# Antibody Fv designs against the bacterial Death on curing protein

Target, Death on curing protein: MSEPRWLTRLMIDTIHAELIAEHGGAHSLREGGDQLVGSALDRPRNRLAYVPDADIASLTAALLFGLVKNHGYVDGNKRVGFASAATFLLLNGRLLTASEVEAYDAVIAITQDRLTEDGLTGWLRQHTTG

Starting Fv, numbered sequentially along each chain: VH: QVQLQESGPGLVAPSQSLSITCTVSGFSLTSYVINWVRQPPGKGLEWLGMIDSDDRTYYNSALKSRLSISKDNSKSQVFLKMNSLHTDDTARYYCARNADGFMAYWGQGTTLTVSS VL: DIVLTQSPASLSASVGETVTITCRASGNVQFALAWYQQKQGKSPQLLVYYISILADGVPSRFSGSGSGTQYSLKINSLQPDDFGSYYCQHLYTLPLTFGGGTKLEIK

Backbone model:
């Protein structure tokens, strides 16, 4: 039961910059966006503090859901959310088993309020192995 | 030490079925993911699928209708089954174990020839 | 599916030379990129993982780099043991895919 290896703010901002370079859009943060990205990044560690037996899927859901819903960047929040979640899993020795289509559908469902954070946790448990 | 060894029939006729066994040692199948990868003669590597520690299976969608992966934890064996063989299925078949998500340990492979 | 396109498909070089092999992904694979070495008649061996981390026992003359959709494997000061085929692989989403390979031959 080792402590997770955590994403840093630099890692998430780097992921964002690369995805904007690839797909286009504005690199900038929204007004208050720095705090919104920081809040989302803090969610996994905060969850582990309150729920010490939280599994990696629950922590990943906190990160992904937070990045997508907090919407701290002007553009790229969905892509950053998913890419950061995948990176967090791999950093902790886990493999994401979703296809590109399954991943897209899950993230879209978050933005449309059709998938809750608890639902996302369940989805990640089904799509994480390692 | 971690070891994987594939064994199979060698030669099979078209339209028949294949069963290849990966026998492992030095680790428990209840703790690690096993991948299947093939390599046609003179060509590159193709991921076929994997089975995880909880017996969940994942397949390359191009081959999914013909593939089945299973395992017997007590015998330390993983099985690849493929139906409706074609000559294009001629390849060297490998099993490989993950370490930290990456395929760090490979068997020596076993060659399957599909020919009438 | 994420497609990995390696270049060159084949390469001839002399012992002592430095070579670079590239792998272009059809979409960003973040840190989920590995390189494998396959010597003639042998199984693939993990060479580099997480873009740039050398697997155990791999000499420091190998290095991996890249970000976004462009990744490279560099081999400094080629040795006779380095000739063979090299494959990149991603583990970002399913299916897992390999590049088409680069065959490195002695000149």
């Amino acid at each position: 039961m080792s402590e997770p290896r955590w994403l840093t703010r630099l890692m998430i901002d780097t992921i964002h910059a690369e995805l904007i370079a690839e797909h286009g859009g504005a690199h900038s943060l929204r007004e208050g966006g720095d705090q919104l990205v920081g809040s989302a990044l803090d969610r996994p560690r905060n969850r582990l503090a309150y729920v010490p037996d939280a599994d990696i899927a629950s922590l990943t859901a906190a990160l992904l859901f937070g990045l997508v819903k907090n919407h701290g960047y002007v553009d790229g929040n969905k892509r950053v959310g998913f890419a950061s979640a995948a990176t967090f899993l791999l950093l902790n020795g886990r493999l994401l088993t979703a296809s590109e289509v399954e991943a897209y559908d899950a993230v879209i469902a978050i933005t449309q309020d059709r998938l809750t954070e608890d639902g996302l946790t369940g989805w990640l448990r089904q799509h994480t192995t390692g | 030490q971690v070891q994987l060894q594939e064994s199979g029939p060698g030669l099979v006729a078209p339209s028949q079925s294949l069963s290849i066994t990966c026998t492992v040692s030095g680790f428990s199948l209840t703790s690690y993911v096993i991948n299947w990868v093939r390599q046609p003669p003179g060509k590159g590597l193709e991921w076929l699928g994997m089975i995880d520690s909880d017996d969940r299976t994942y397949y390359n969608s191009a081959l999914k209708s013909r593939l089945s992966i299973s395992k017997d934890n007590s015998k330390s064996q993983v099985f690849l089954k493929m139906n409706s063989l074609h000559t294009d299925d001629t390849a060297r078949y490998y099993c490989a174990r993950n370490a930290d998500g990456f395929m760090a340990y490979w068997g020596q492979g076993t060659t399957l020839t599909v020919s009438s | 599916d994420i497609v990995l396109t390696q270049s060159p498909a084949s390469l001839s070089a002399s012992v002592g030379e430095t070579v670079t092999i590239t792998c272009r992904a059809s979409g960003n694979v973040q840190f989920a990129l590995a390189w494998y070495q396959q010597k003639q008649g042998k199984s693939p061996q993990l060479l580099v993982y997480y873009i740039s981390i050398l697997a155990d026992g791999v000499p420091s003359r190998f290095s991996g780099s890249g970000s976004g959709t462009q990744y490279s494997l560099k081999i400094n000061s080629l040795q006779p043991d380095d000739f063979g085929s090299y494959y990149c692989q991603h583990l970002y989403t399913l299916p897992l895919t390999f590049g088409g390979g680069t065959k490195l031959e002695i000149k």

All structures and binding outcomes described here were computed rather than measured.

## CDR-L1 and CDR-L3

With VL Gln30Ser, predicted binding came out stronger than for the starting Fv. In CDR-L1, the glutamine had rested against target Ile15 and Ala83, whereas the serine hydrogen-bonded to target Thr87. VL Thr69 also came to touch target Glu22. The shorter side chain probably let the loop settle against these helices. This design became the parent sequence.

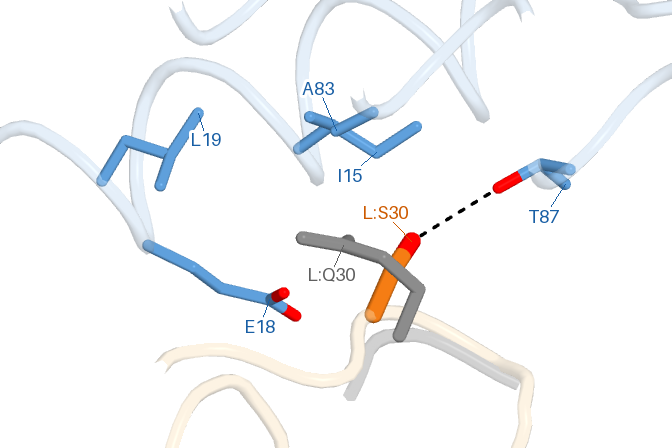
VL Gln30Ser, with the old side chain in gray, the new one in orange, and target Ile15, Ala83 and Thr87 in blue. These views use one predicted model apiece and draw its polar contacts as dashes; some don't hold up in repeat predictions, and the text doesn't count them.

The VL Leu94Ile variant's predicted affinity decreased. This CDR-L3 residue kept its contact with target Thr97 and its main-chain hydrogen bond to target Ala98, and now also packed against that alanine. The contacts did not explain the loss, although branching close to the backbone may have fitted poorly. The leucine stayed.

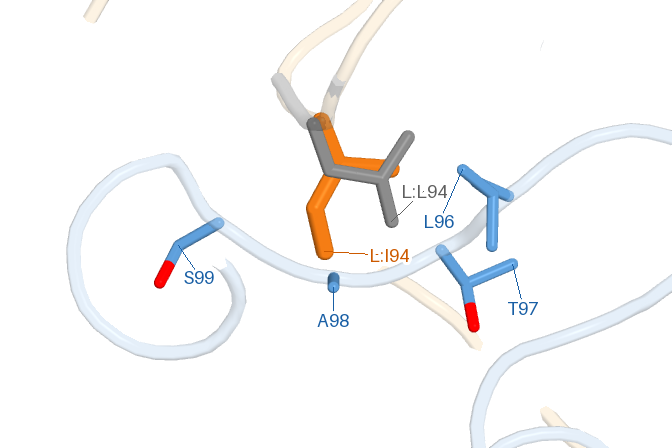
VL Leu94Ile beside target Thr97 and Ala98.

For modelled binding, VL Leu91Ile + Leu94Phe was very harmful. The original leucines had lain against target Leu95 and Thr97, respectively. The mutant could not be placed reliably on the target, so there were no new contacts to read and neither mutation could be blamed alone. Both were dropped.

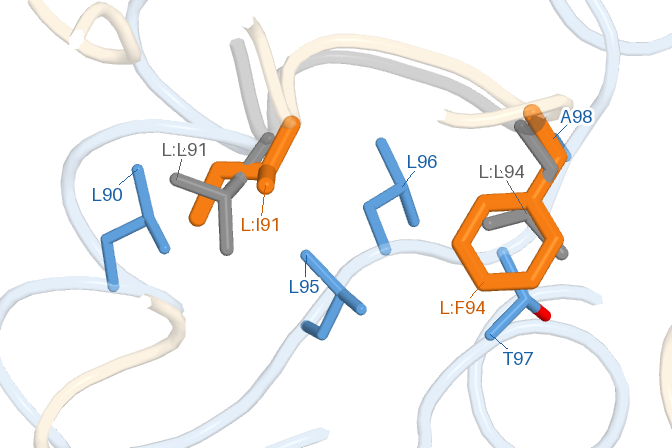
VL Leu91Ile + Leu94Phe with target Leu90, Leu95, Thr97 and Ala98.

## CDR-H2 and CDR-L2

VH Asp52Glu + VL Tyr50Arg was predicted to be roughly binding-neutral. VH Glu52 preserved the hydrogen bond to the backbone of target Gly130 and added contact with target Thr129. VL Tyr50 had packed against target Leu90 and Leu91 and hydrogen-bonded to their backbone. The arginine retained only the packing with target Leu90 and brought its positive charge near target Arg5. Gains and losses may have cancelled, and the parent sequence stood.

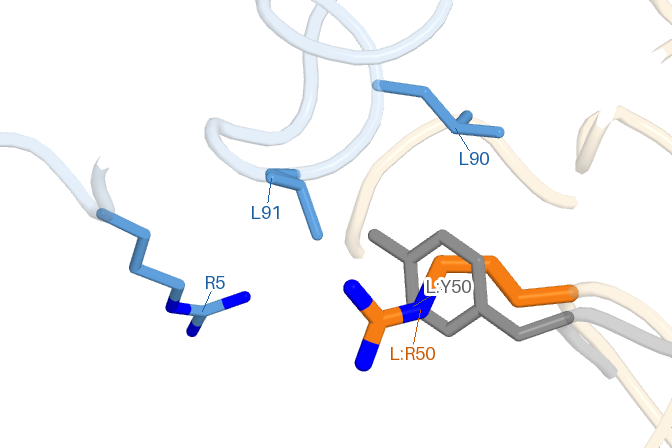
VL Tyr50Arg near target Arg5, Leu90 and Leu91.

Against the parent sequence, VL Tyr50Val + Ile51Ala was computed to bind more strongly. The valine gave up the tyrosine's hydrogen bonds and touched only target Leu91, while VL position 51 made no persistent contact before or after. Across the interface, VH Asp52 switched its hydrogen bond from target Gly130 to Thr129, and VH Arg56 reached the backbone of target Gln126. Smaller CDR-L2 side chains may have let the Fv reseat. Both mutations were carried forward, their separate contributions unknown.

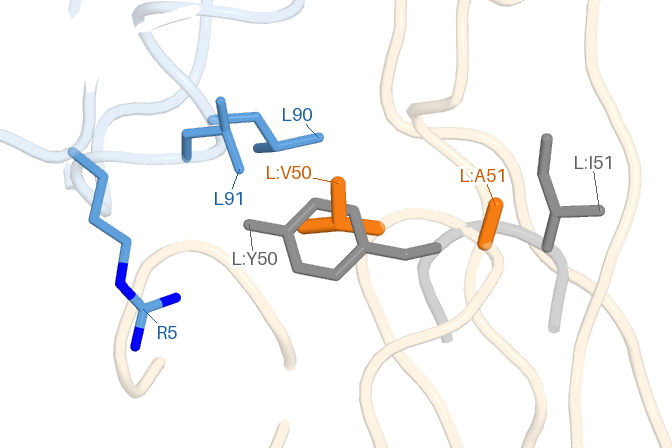
VL Tyr50Val + Ile51Ala with target Arg5, Leu90 and Leu91.

## The VL loops facing the target helices

The predicted outcome of VL Asn28Arg was a large loss of binding. Like the asparagine, the arginine touched target Leu19, and it replaced a backbone hydrogen bond to target Glu22 with a salt bridge. However, VL Ser30 lost its hydrogen bonds to target Ala83 and Thr87, which suggested that the charge pair could not pay for disturbing the loop. The mutation was discarded.

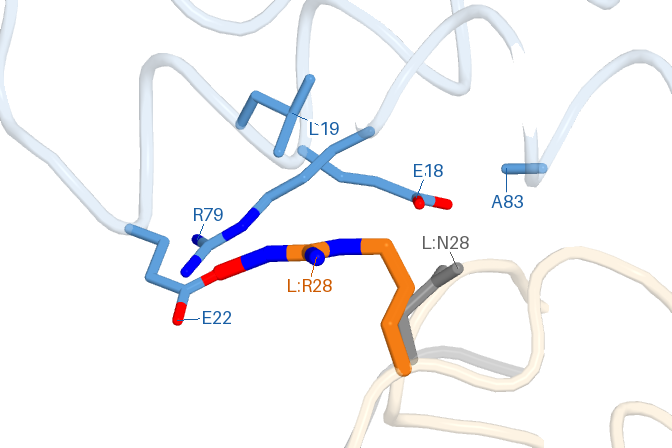
VL Asn28Arg near target Glu18, Leu19 and Glu22.

With VL Phe31Ile, modelled binding came out far weaker than for the parent sequence. The ring had spanned target Thr14, Ile15 and Thr87, but isoleucine reached only the last of these. A broad aromatic face seemed necessary to bridge the helices, and the phenylalanine was retained.

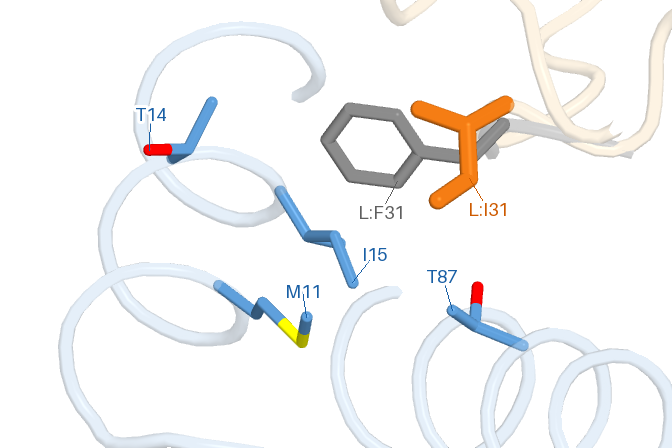
VL Phe31Ile among target Met11, Thr14, Ile15 and Thr87.

The VL Thr93Val variant's computed affinity increased. Threonine had contacted target Phe82, Ser99 and Glu100, and valine stayed against Phe82 and Glu100. Exchanging a hydroxyl for a methyl preserved the shape and plausibly gave the target's phenyl ring a more suitable nonpolar neighbor. The valine entered the parent sequence.

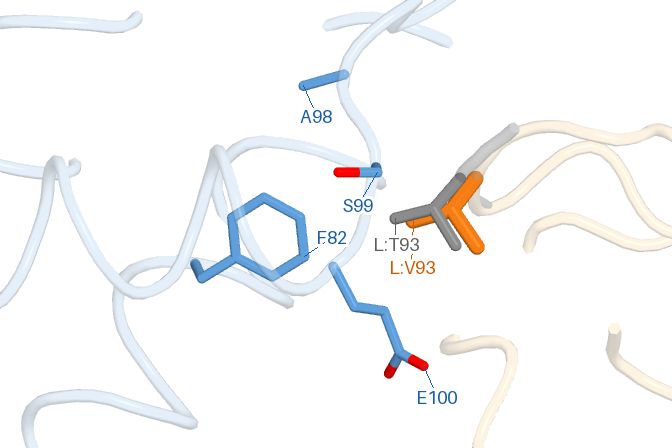
VL Thr93Val beside target Phe82, Ser99 and Glu100.

## Around target Leu95

For predicted binding, VH Gly101Asp + VL Leu94Phe was severely harmful. The CDR-H3 glycine had just grazed target Gly93, and the leucine had lain against target Thr97. No trustworthy complex emerged, and the pair was rejected. Both designs containing VL Leu94Phe had ended this way, which cast suspicion on the bulky ring without isolating its effect.

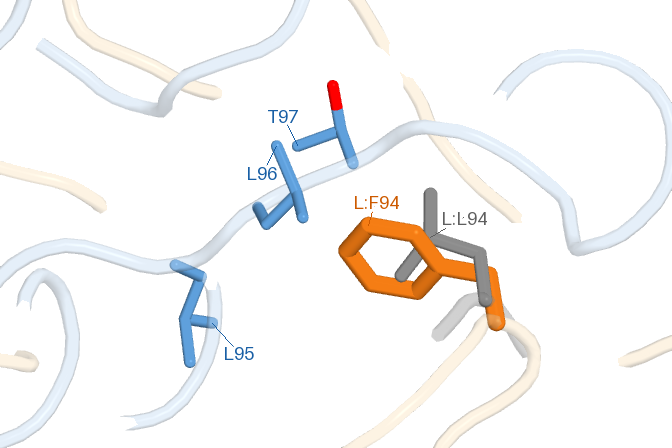
VL Leu94Phe with target Leu95, Leu96 and Thr97.

VL Leu91Phe was a large loss for modelled binding. Leucine had touched target Leu95, and phenylalanine reached target Leu90 as well. The wider contact did not account for the result, but the ring may have been too large for the space. The leucine was kept.

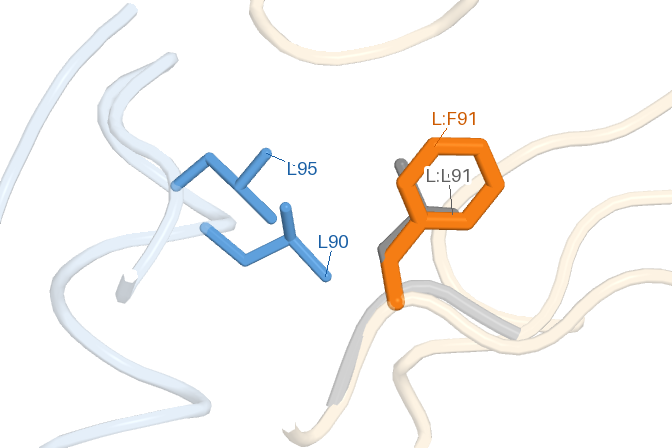
VL Leu91Phe next to target Leu90 and Leu95.

Compared with the parent sequence, VH Gly101Thr was predicted to bind far more weakly. Where glycine had only brushed target Gly93, threonine met target Leu90, Gly93, Arg94 and Leu95. Those contacts may have reflected crowding, or the loop may have needed a backbone conformation that glycine adopts easily. The glycine remained.

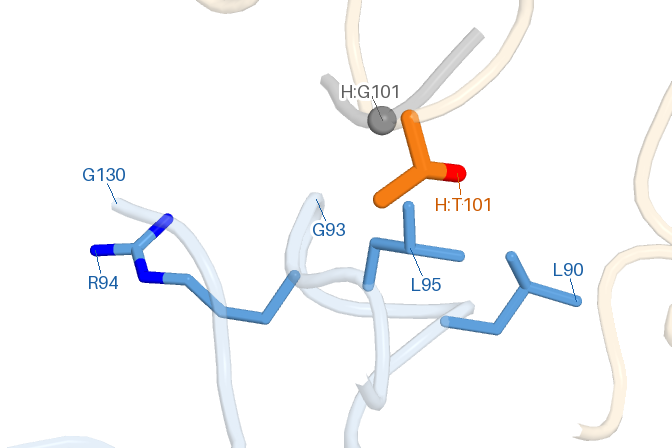
VH Gly101Thr among target Leu90, Gly93, Arg94 and Leu95.

The computed outcome of VH Met50Val + Arg56Leu was a large loss of target engagement. The methionine had rested on target Leu95, and the arginine had hydrogen-bonded to the backbone of target Gln126. The mutant had no dependable bound arrangement. Valine's shorter reach or leucine's lack of a side-chain donor could have been responsible, and neither mutation was kept.

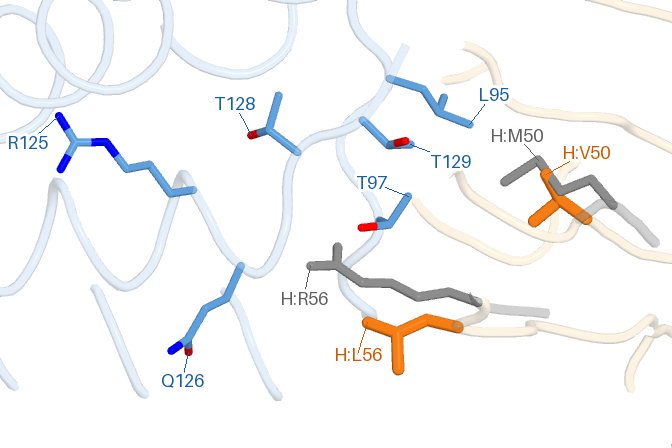
VH Met50Val + Arg56Leu with target Leu95, Thr97, Gln126 and Thr128.

## Target Thr97 and the helical face

With VH Tyr58Phe + VL Asn28His, predicted binding came out stronger than for the parent sequence. VH Phe58 lay against target Thr97 as the tyrosine had, so the hydroxyl appeared dispensable. VL His28 kept the contact with target Leu19 and extended to target Ile15, although VL Phe31 lost touch with target Thr14. The compact imidazole may have covered this nonpolar patch better, but the two mutations were not tested separately. Both joined the parent sequence.

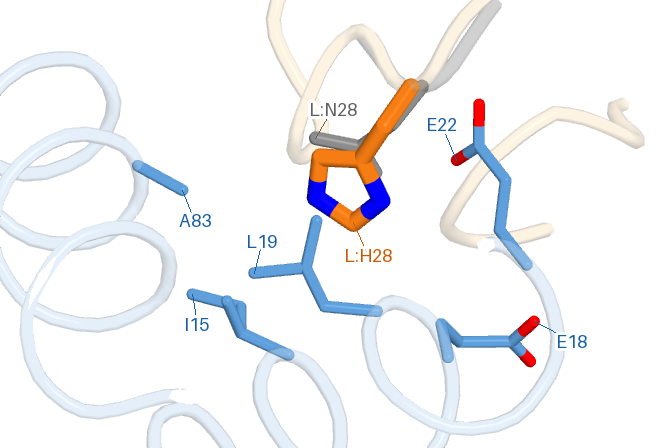
VL Asn28His near target Ile15, Leu19 and Glu22.

The VH Val33Asn + VL Leu94Gln variant's expected affinity decreased. The asparagine kept the valine's contact with target Thr129 and added a hydrogen bond to it. The glutamine preserved the leucine's interactions and also packed against target Ala98. Partly burying polar amides may have cost more than the new bond returned, and the pair was set aside.

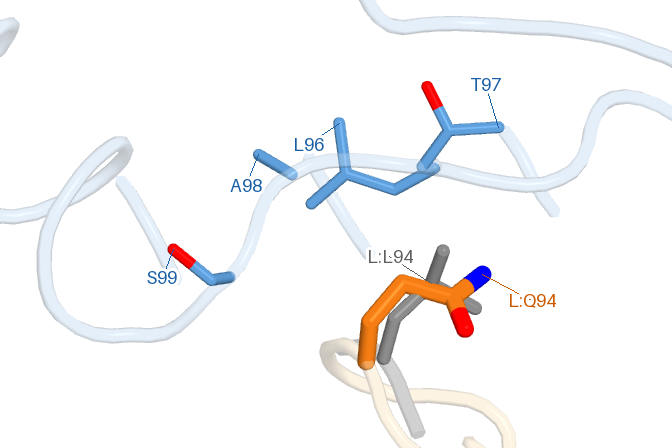
VL Leu94Gln beside target Thr97 and Ala98.

For computed binding, VL Ser30Asp + Val50Tyr was very harmful. The serine side chain had hydrogen-bonded to target Thr87 and the backbone of target Ala83. Aspartate, a poor donor, lost those bonds, keeping its own backbone bond to target Thr87 and touching target Ile15. The tyrosine spread beyond the valine's partners, target Leu90 and Leu91, onto target Met11 and Thr87, while VL Phe31 lost contact with that threonine. Either change could have unsettled this patch, and both were dropped.

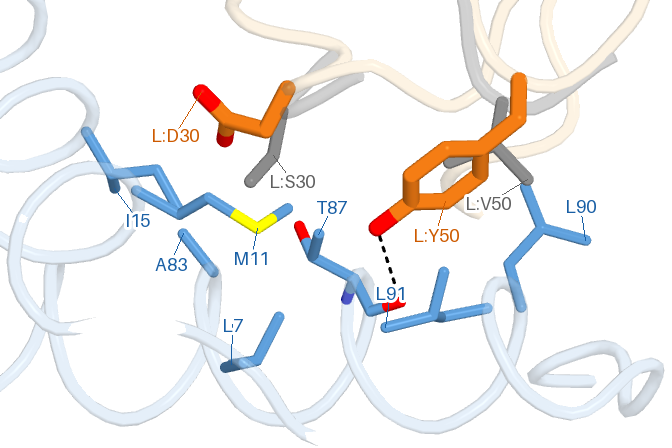
VL Ser30Asp + Val50Tyr with target Met11, Ile15, Ala83, Thr87, Leu90 and Leu91.

VL Leu94Pro was a loss for predicted binding. Proline still touched target Thr97, but the main-chain hydrogen bond with target Ala98 disappeared, consistent with proline having no amide hydrogen. Neighboring VL Val93 also lost contact with target Glu100. The parent sequence was unchanged.

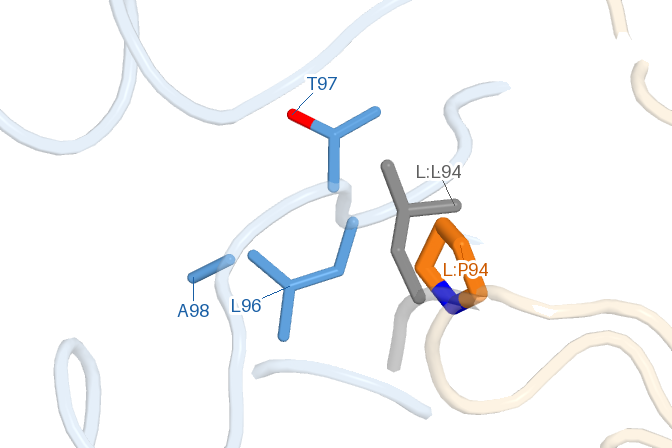
VL Leu94Pro beside target Leu96, Thr97 and Ala98.

## The whole interface

The best design combined VH Tyr58Phe with VL Asn28His + Gln30Ser + Tyr50Val + Ile51Ala + Thr93Val. Its interface was modelled with confidence, and its predicted binding was far stronger than that of the starting Fv.

Its sequence: VH: QVQLQESGPGLVAPSQSLSITCTVSGFSLTSYVINWVRQPPGKGLEWLGMIDSDDRTFYNSALKSRLSISKDNSKSQVFLKMNSLHTDDTARYYCARNADGFMAYWGQGTTLTVSS VL: DIVLTQSPASLSASVGETVTITCRASGHVSFALAWYQQKQGKSPQLLVYVASILADGVPSRFSGSGSGTQYSLKINSLQPDDFGSYYCQHLYVLPLTFGGGTKLEIK

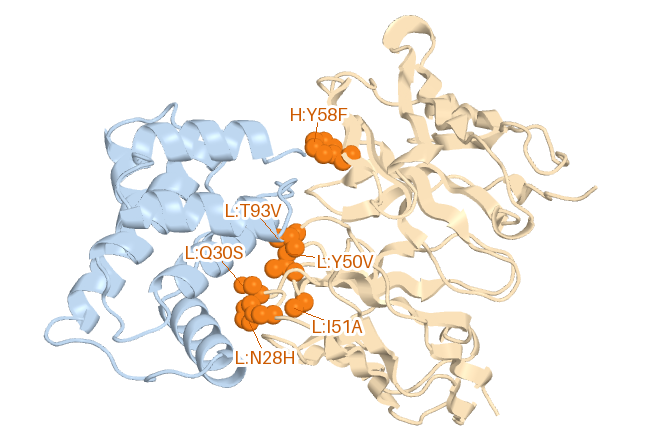
The final complex, with the target in pale blue, the Fv in pale orange, and side chains that differ from the start as orange spheres.

Against the target helices, the predictions favored a small hydrogen-bond donor at VL 30, an aromatic ring at VL 31 and nonpolar valine at VL 93. They also favored histidine at VL 28 and small nonpolar residues at VL 50 and 51, though only as parts of paired mutations. VL Tyr92 against target Phe82, Ala83 and Ala86, and VH Phe102 against target Leu90, contributed to this face but were never varied.

Along the target loops, the predictions favored leucines at VL 91 and 94, with the latter's backbone free to bond to target Ala98, and glycine at VH 101. The preferred design also kept VH Met50 on target Leu95, an aromatic VH 58 on target Thr97, and VH Val33, Asp52 and Arg56 at the target's C-terminal end.

The predictions argued against added bulk at VL 91 or VH 101, arginine at VL 28, loss of the ring at VL 31, and every design that replaced VL Leu94. An extra contact or salt bridge was not in itself a sign of better predicted binding.